Researcher: The target is a Sphingobacterium protein containing a mechanosensitive ion channel MscS C-terminal domain. Its sequence is: MGGHQKKLTKYLPLGAKKRLCIRLEVKYGVDLERVTQLLKKIMDEDEQILSSGGTAVQFAQVTSQAVVVELYFWVRISKDGGSVKSGLLTKIYNAFADEGIDMALPIQQVMLNQTNSETKVKPNH

The starting design is a 63-residue minibinder: GEYIEYDDGKQGLFKAYVKMKKENIYDIIVEHKDTEYVHEIKESNLPDAEEIIKELIKVIKNQ

Where do they meet?

Modeller: The binder's third strand pairs with a target strand, with backbone hydrogen bonds from binder E36 and V38 to target R19 and K17. Binder Y37 rests against target K18 and I77, while the binder's helix lies across target Y11, P13 and I77. All structures and effects on binding here are a model's predictions, with nothing measured.

Researcher: The first round is E43→R, in a binder loop where the glutamate forms a salt bridge with target K10. What happens?

Modeller: Predicted binding is greatly reduced, and the model finds no reliable placement for the binder. A positive charge facing the lysine probably turns attraction into repulsion.

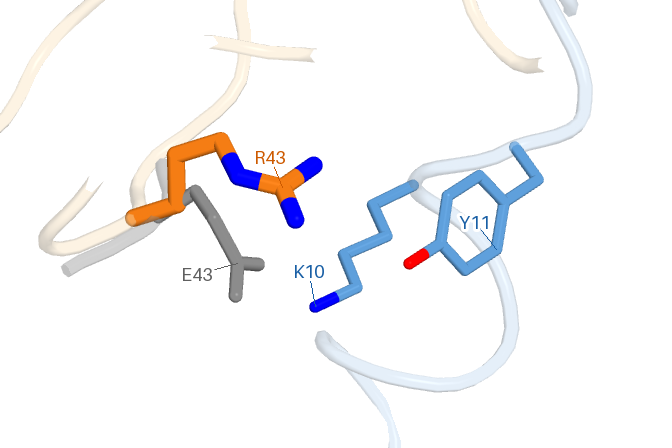
E43→R is laid onto the earlier pose near target K10 and Y11, with the old side chain gray, the new one orange and target residues blue. These views use one predicted model apiece and draw its polar contacts as dashes; some don't hold up in repeat predictions, and the text doesn't count them.

Researcher: What about Y37→M, replacing the strand tyrosine that lies against target K18 and I77?

Modeller: This is expected to be a much weaker binder, with no dependable bound structure. Methionine is hydrophobic, but may be a poor substitute for a broad, flat ring.

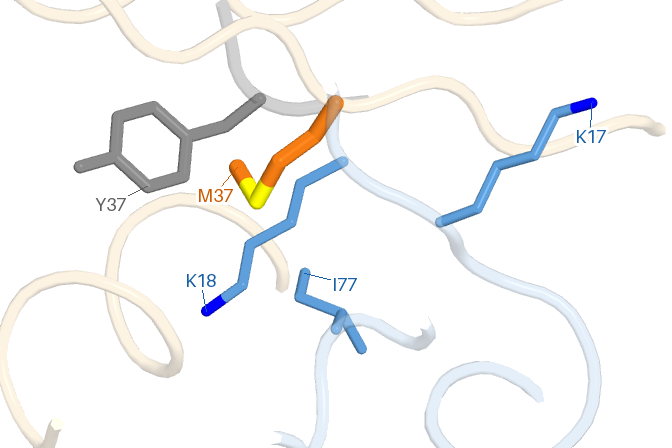
Y37→M is shown with target K17, K18 and I77.

Researcher: And Y37→A, at that same contact with target K18 and I77?

Modeller: Computed binding goes down sharply, and the binder's position becomes uncertain. A methyl group probably leaves bare the surface that tyrosine covers.

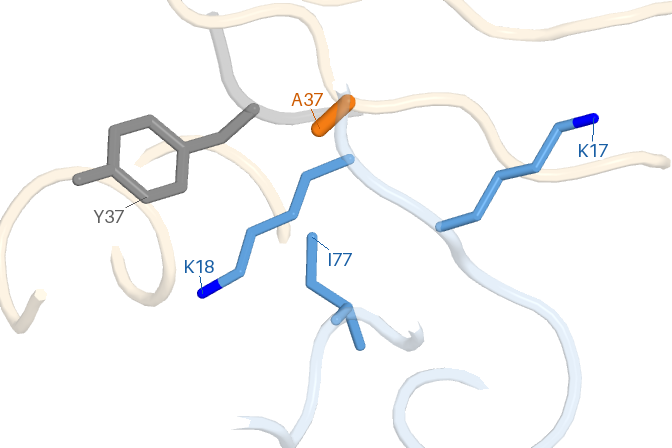
Y37→A appears beside target K17, K18 and I77.

Researcher: Y6→D changes a binder loop residue with no consistent target contact. How does it fare?

Modeller: Predicted binding is improved, making this the current lead. D6 has no lasting contact either, and target K10 loses both its salt bridge to binder E43 and the hydrogen bond from binder H39 to its backbone. The contacts don't explain the gain.

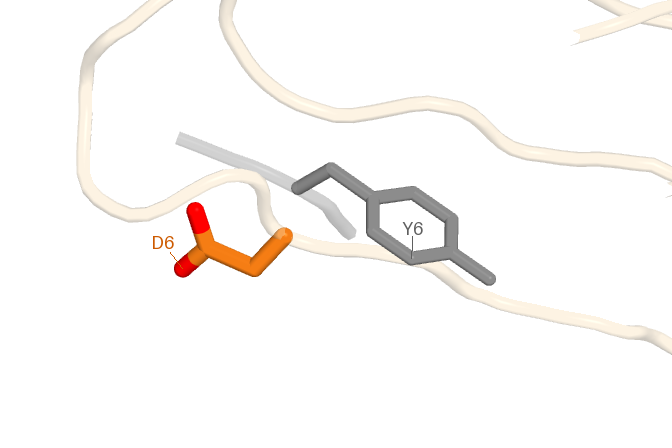
Y6→D is shown with no target residue close enough to draw.

Researcher: With D6 kept, what does Y37→E do where the ring meets target K18 and I77?

Modeller: The variant is far less likely to bind, by the model, and has no convincing docked position. Glutamate might seem a good partner for the lysine, but its charge apparently cannot replace the ring's packing.

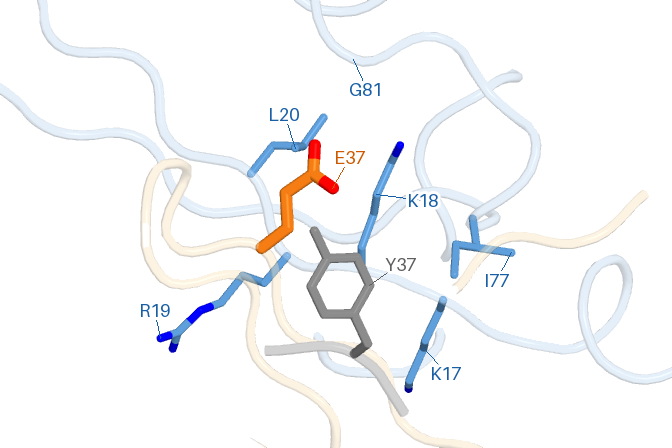
Y37→E is overlaid on the earlier pose, with target residues including K18, R19 and I77.

Researcher: In the current lead's helix, L56 just grazes target L12, A16 and I77. What comes of L56→Y?

Modeller: That swap is predicted to impair binding severely. No clear complex emerges, so I can only infer that the ring crowds the interface or disturbs the helix's packing.

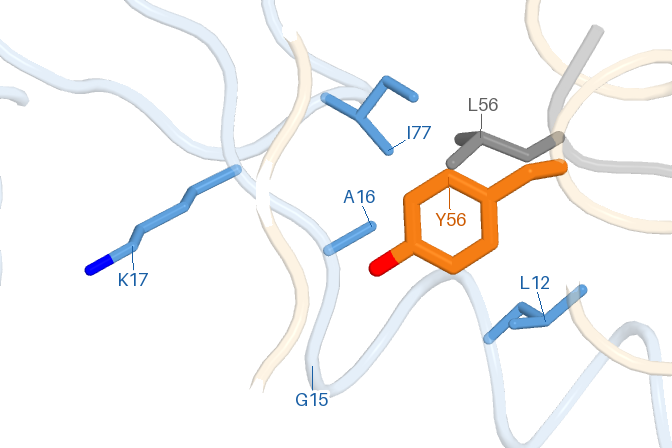
L56→Y is drawn with target L12, G15, A16, K17 and I77.

Researcher: Next is G9→S, at a binder loop position that keeps no regular contact with the target.

Modeller: Computed binding goes up, so S9 joins D6 in the current lead. Serine makes no persistent contact that would explain this. It might restrain a flexible loop, but that is conjecture.

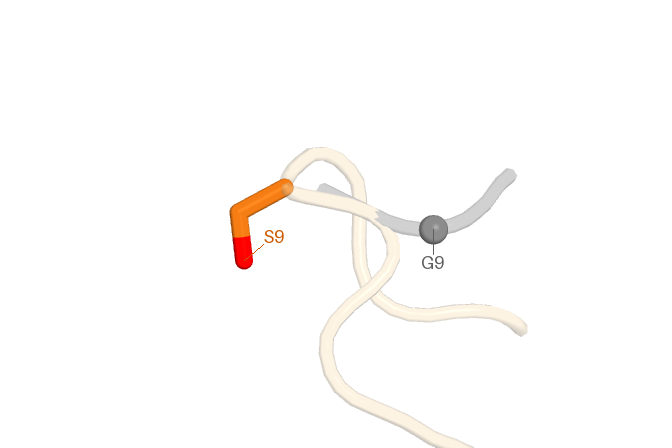
G9→S is shown with the old binder laid onto the new pose and no target residue near enough to draw.

Researcher: Binder V38 pairs its backbone with target K17 and nestles against K17 and W74. How about V38→Y?

Modeller: Predicted binding is much reduced, and the model cannot place the binder with confidence. Compact, branched valine suits a strand, while tyrosine may be too large to let the backbones meet.

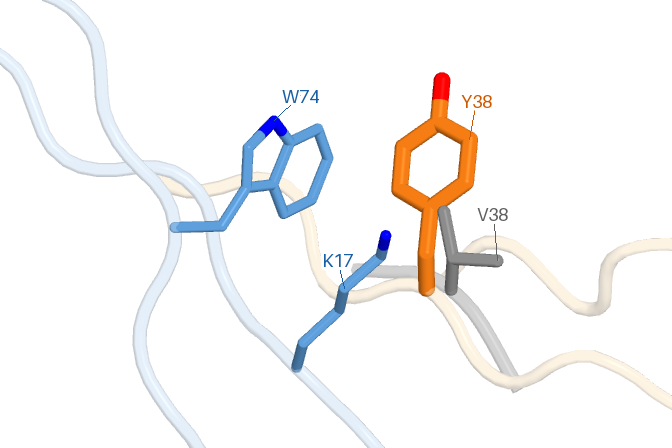
V38→Y appears with target K17 and W74.

Researcher: What if Y37→R replaces the ring lying on target K18 and I77?

Modeller: It is expected to be a far weaker binder, without a trustworthy pose. Arginine gives up the aromatic surface and may also be repelled by target K18 and R19.

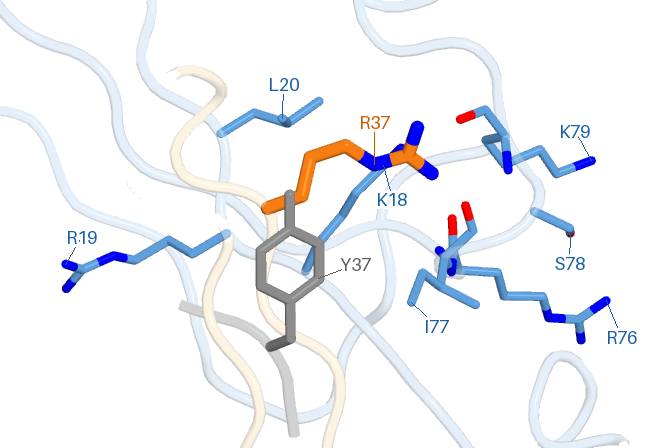
Y37→R is laid onto the earlier pose among target residues including K18, R19, R76 and I77.

Researcher: Helix residue L56 now lightly brushes target A16 and I77. What does L56→W give?

Modeller: Computed binding goes down steeply, leaving the complex poorly defined. As with tyrosine, light contact apparently doesn't mean there is room for a large ring.

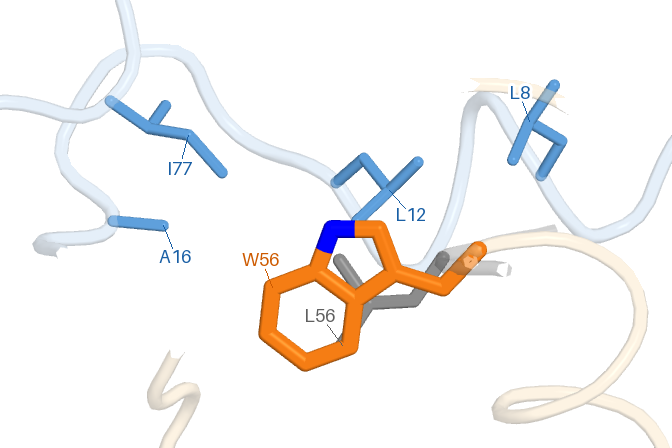
L56→W is shown with target L8, L12, A16 and I77.

Researcher: T35→R is on the binder's third strand, where threonine only skims target K18 and R19. What is the result?

Modeller: By the model, this variant is much less likely to bind. The binder shifts, and R35 finds no stable partner. Repulsion from those positive target residues is a plausible cause.

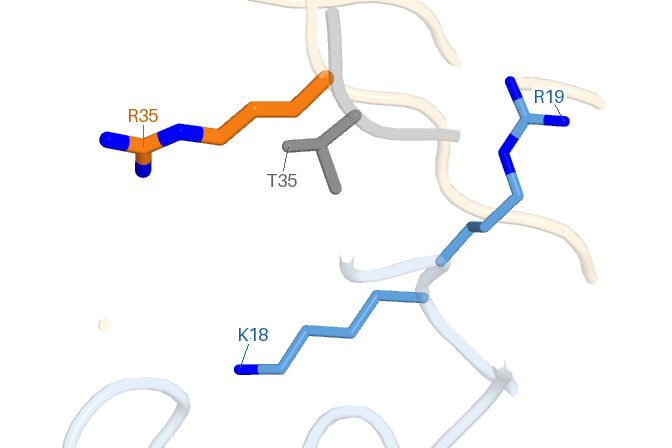
T35→R is drawn with target K18 and R19.

Researcher: At the binder's C-terminus, Q63 hydrogen-bonds to target K18 and the backbone of target I77. What about Q63→W?

Modeller: The swap is predicted to impair binding heavily, and no reliable arrangement is found. Bulky tryptophan probably cannot mimic an amide that both donates and accepts hydrogen bonds.

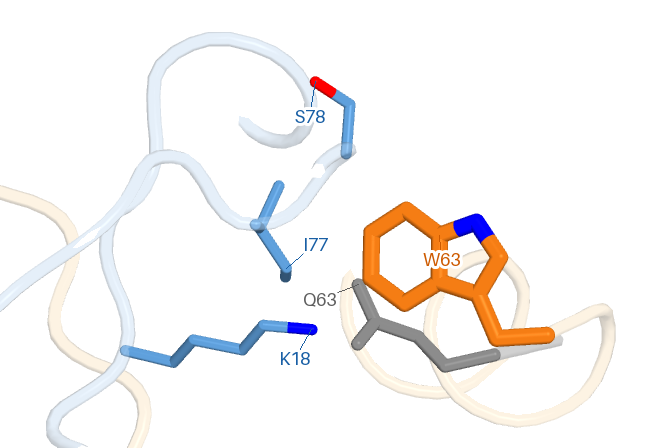
Q63→W appears beside target K18, I77 and S78.

Researcher: And Q63→M, replacing that same link to target K18 and I77?

Modeller: Predicted binding is again greatly reduced, with the placement in doubt. Methionine is close to glutamine in size, which points to the missing polar group as the problem.

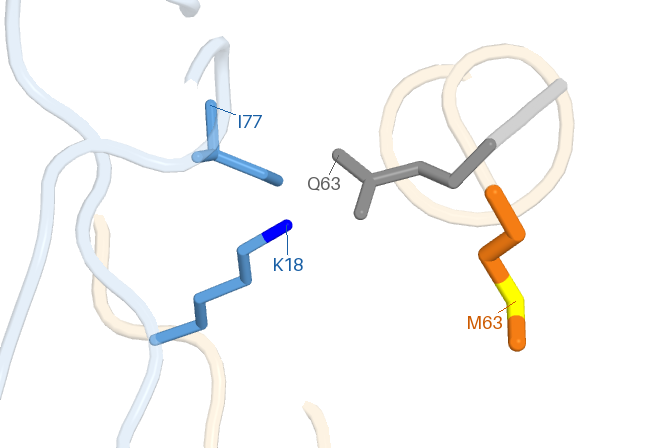
Q63→M is overlaid on the earlier pose with target K18 and I77.

Researcher: Y37→E comes up again, now with S9 present and the tyrosine still against target K18 and I77. How does it do?

Modeller: Computed binding goes far down, and the model settles on no firm pose. The loop swap evidently doesn't compensate for losing the ring.

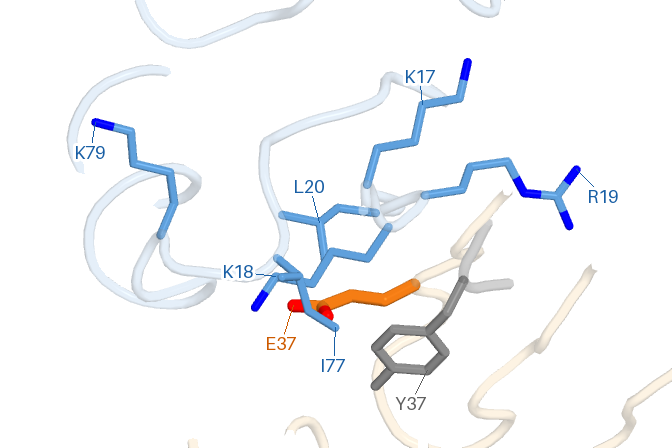
Y37→E is laid onto the earlier pose near target residues including K18, I77 and K79.

Researcher: On the binder's third strand, H39 now sits against target L12 and A16. What follows from H39→L?

Modeller: This is expected to be a much stronger binder, and it becomes the current lead. L39 keeps those contacts and adds target G15. In the binder's helix, E51 and E55 now reach target T9, and I52 meets target L12. Leucine probably suits this nonpolar patch better than a histidine that has already lost its hydrogen bonds there.

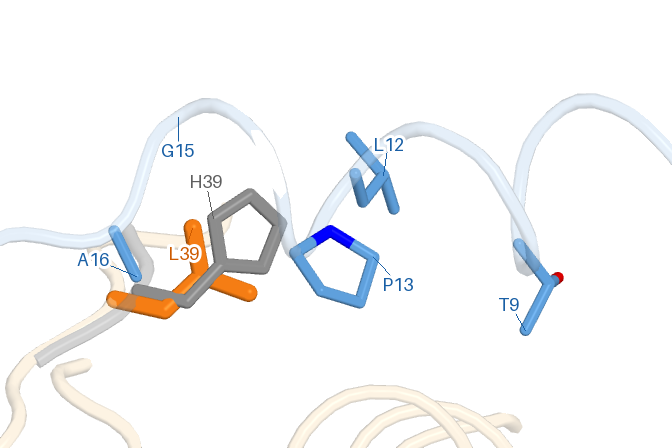
H39→L is shown with target T9, L12, P13, G15 and A16.

Researcher: With L39 in place, Q63 still hydrogen-bonds to target K18 and the I77 backbone. What does Q63→I do?

Modeller: Predicted binding is reduced, so glutamine stays. I63 leans on target I77, and binder E51 gains a hydrogen bond to target T9, but these apparently don't repay the loss of the amide's bonds. The drop is smaller than with tryptophan or methionine, though the lead differs too.

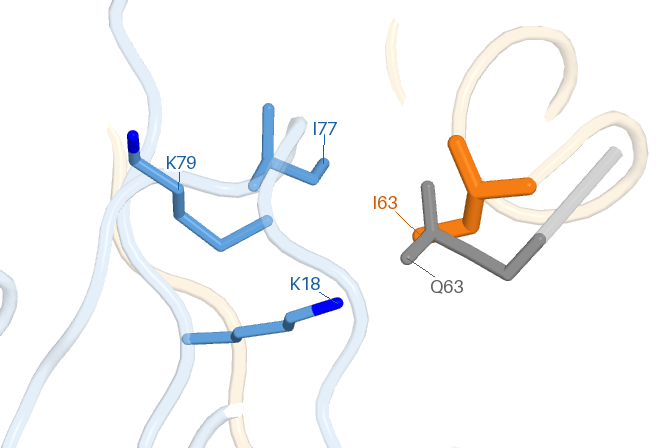
Q63→I is drawn with target K18, I77 and K79.

Researcher: Which design comes out best overall?

Modeller: The one carrying Y6→D, G9→S and H39→L, which is expected to be a far stronger binder than the start and has a confidently modelled interface. Its sequence is: GEYIEDDDSKQGLFKAYVKMKKENIYDIIVEHKDTEYVLEIKESNLPDAEEIIKELIKVIKNQ

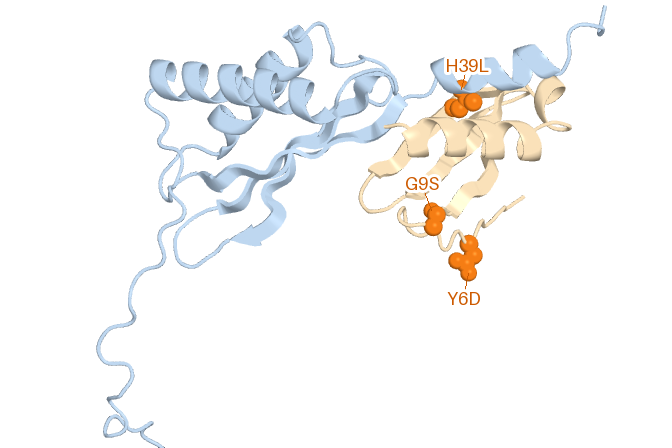
The whole final complex shows the target in pale blue, the binder in pale orange and side chains that differ from the start as orange spheres.

Researcher: So what does this target want from a binder?

Modeller: The predictions favor a strand paired with target K17 and R19. Along it, binder E36 supplies a salt bridge to R19, Y37 an aromatic ring against target K18 and I77, and V38 a compact side chain beside target W74. Position 39 does better with nonpolar leucine against target L12, G15 and A16.

The binder's helix completes the surface, with E51, I52 and E55 around target T9, L56 on target P13 and V59 on target I77. Just beyond it, the favored residue at 63 is glutamine, whose amide reaches target K18 and the I77 backbone. Binder D6 and S9 are also preferred, for reasons the contacts don't reveal.

The predictions argue against large rings at binder positions 38 and 56, losing the tyrosine at 37, hydrophobic replacements at 63, and arginine at 35 or 43, near the target's own positive charges.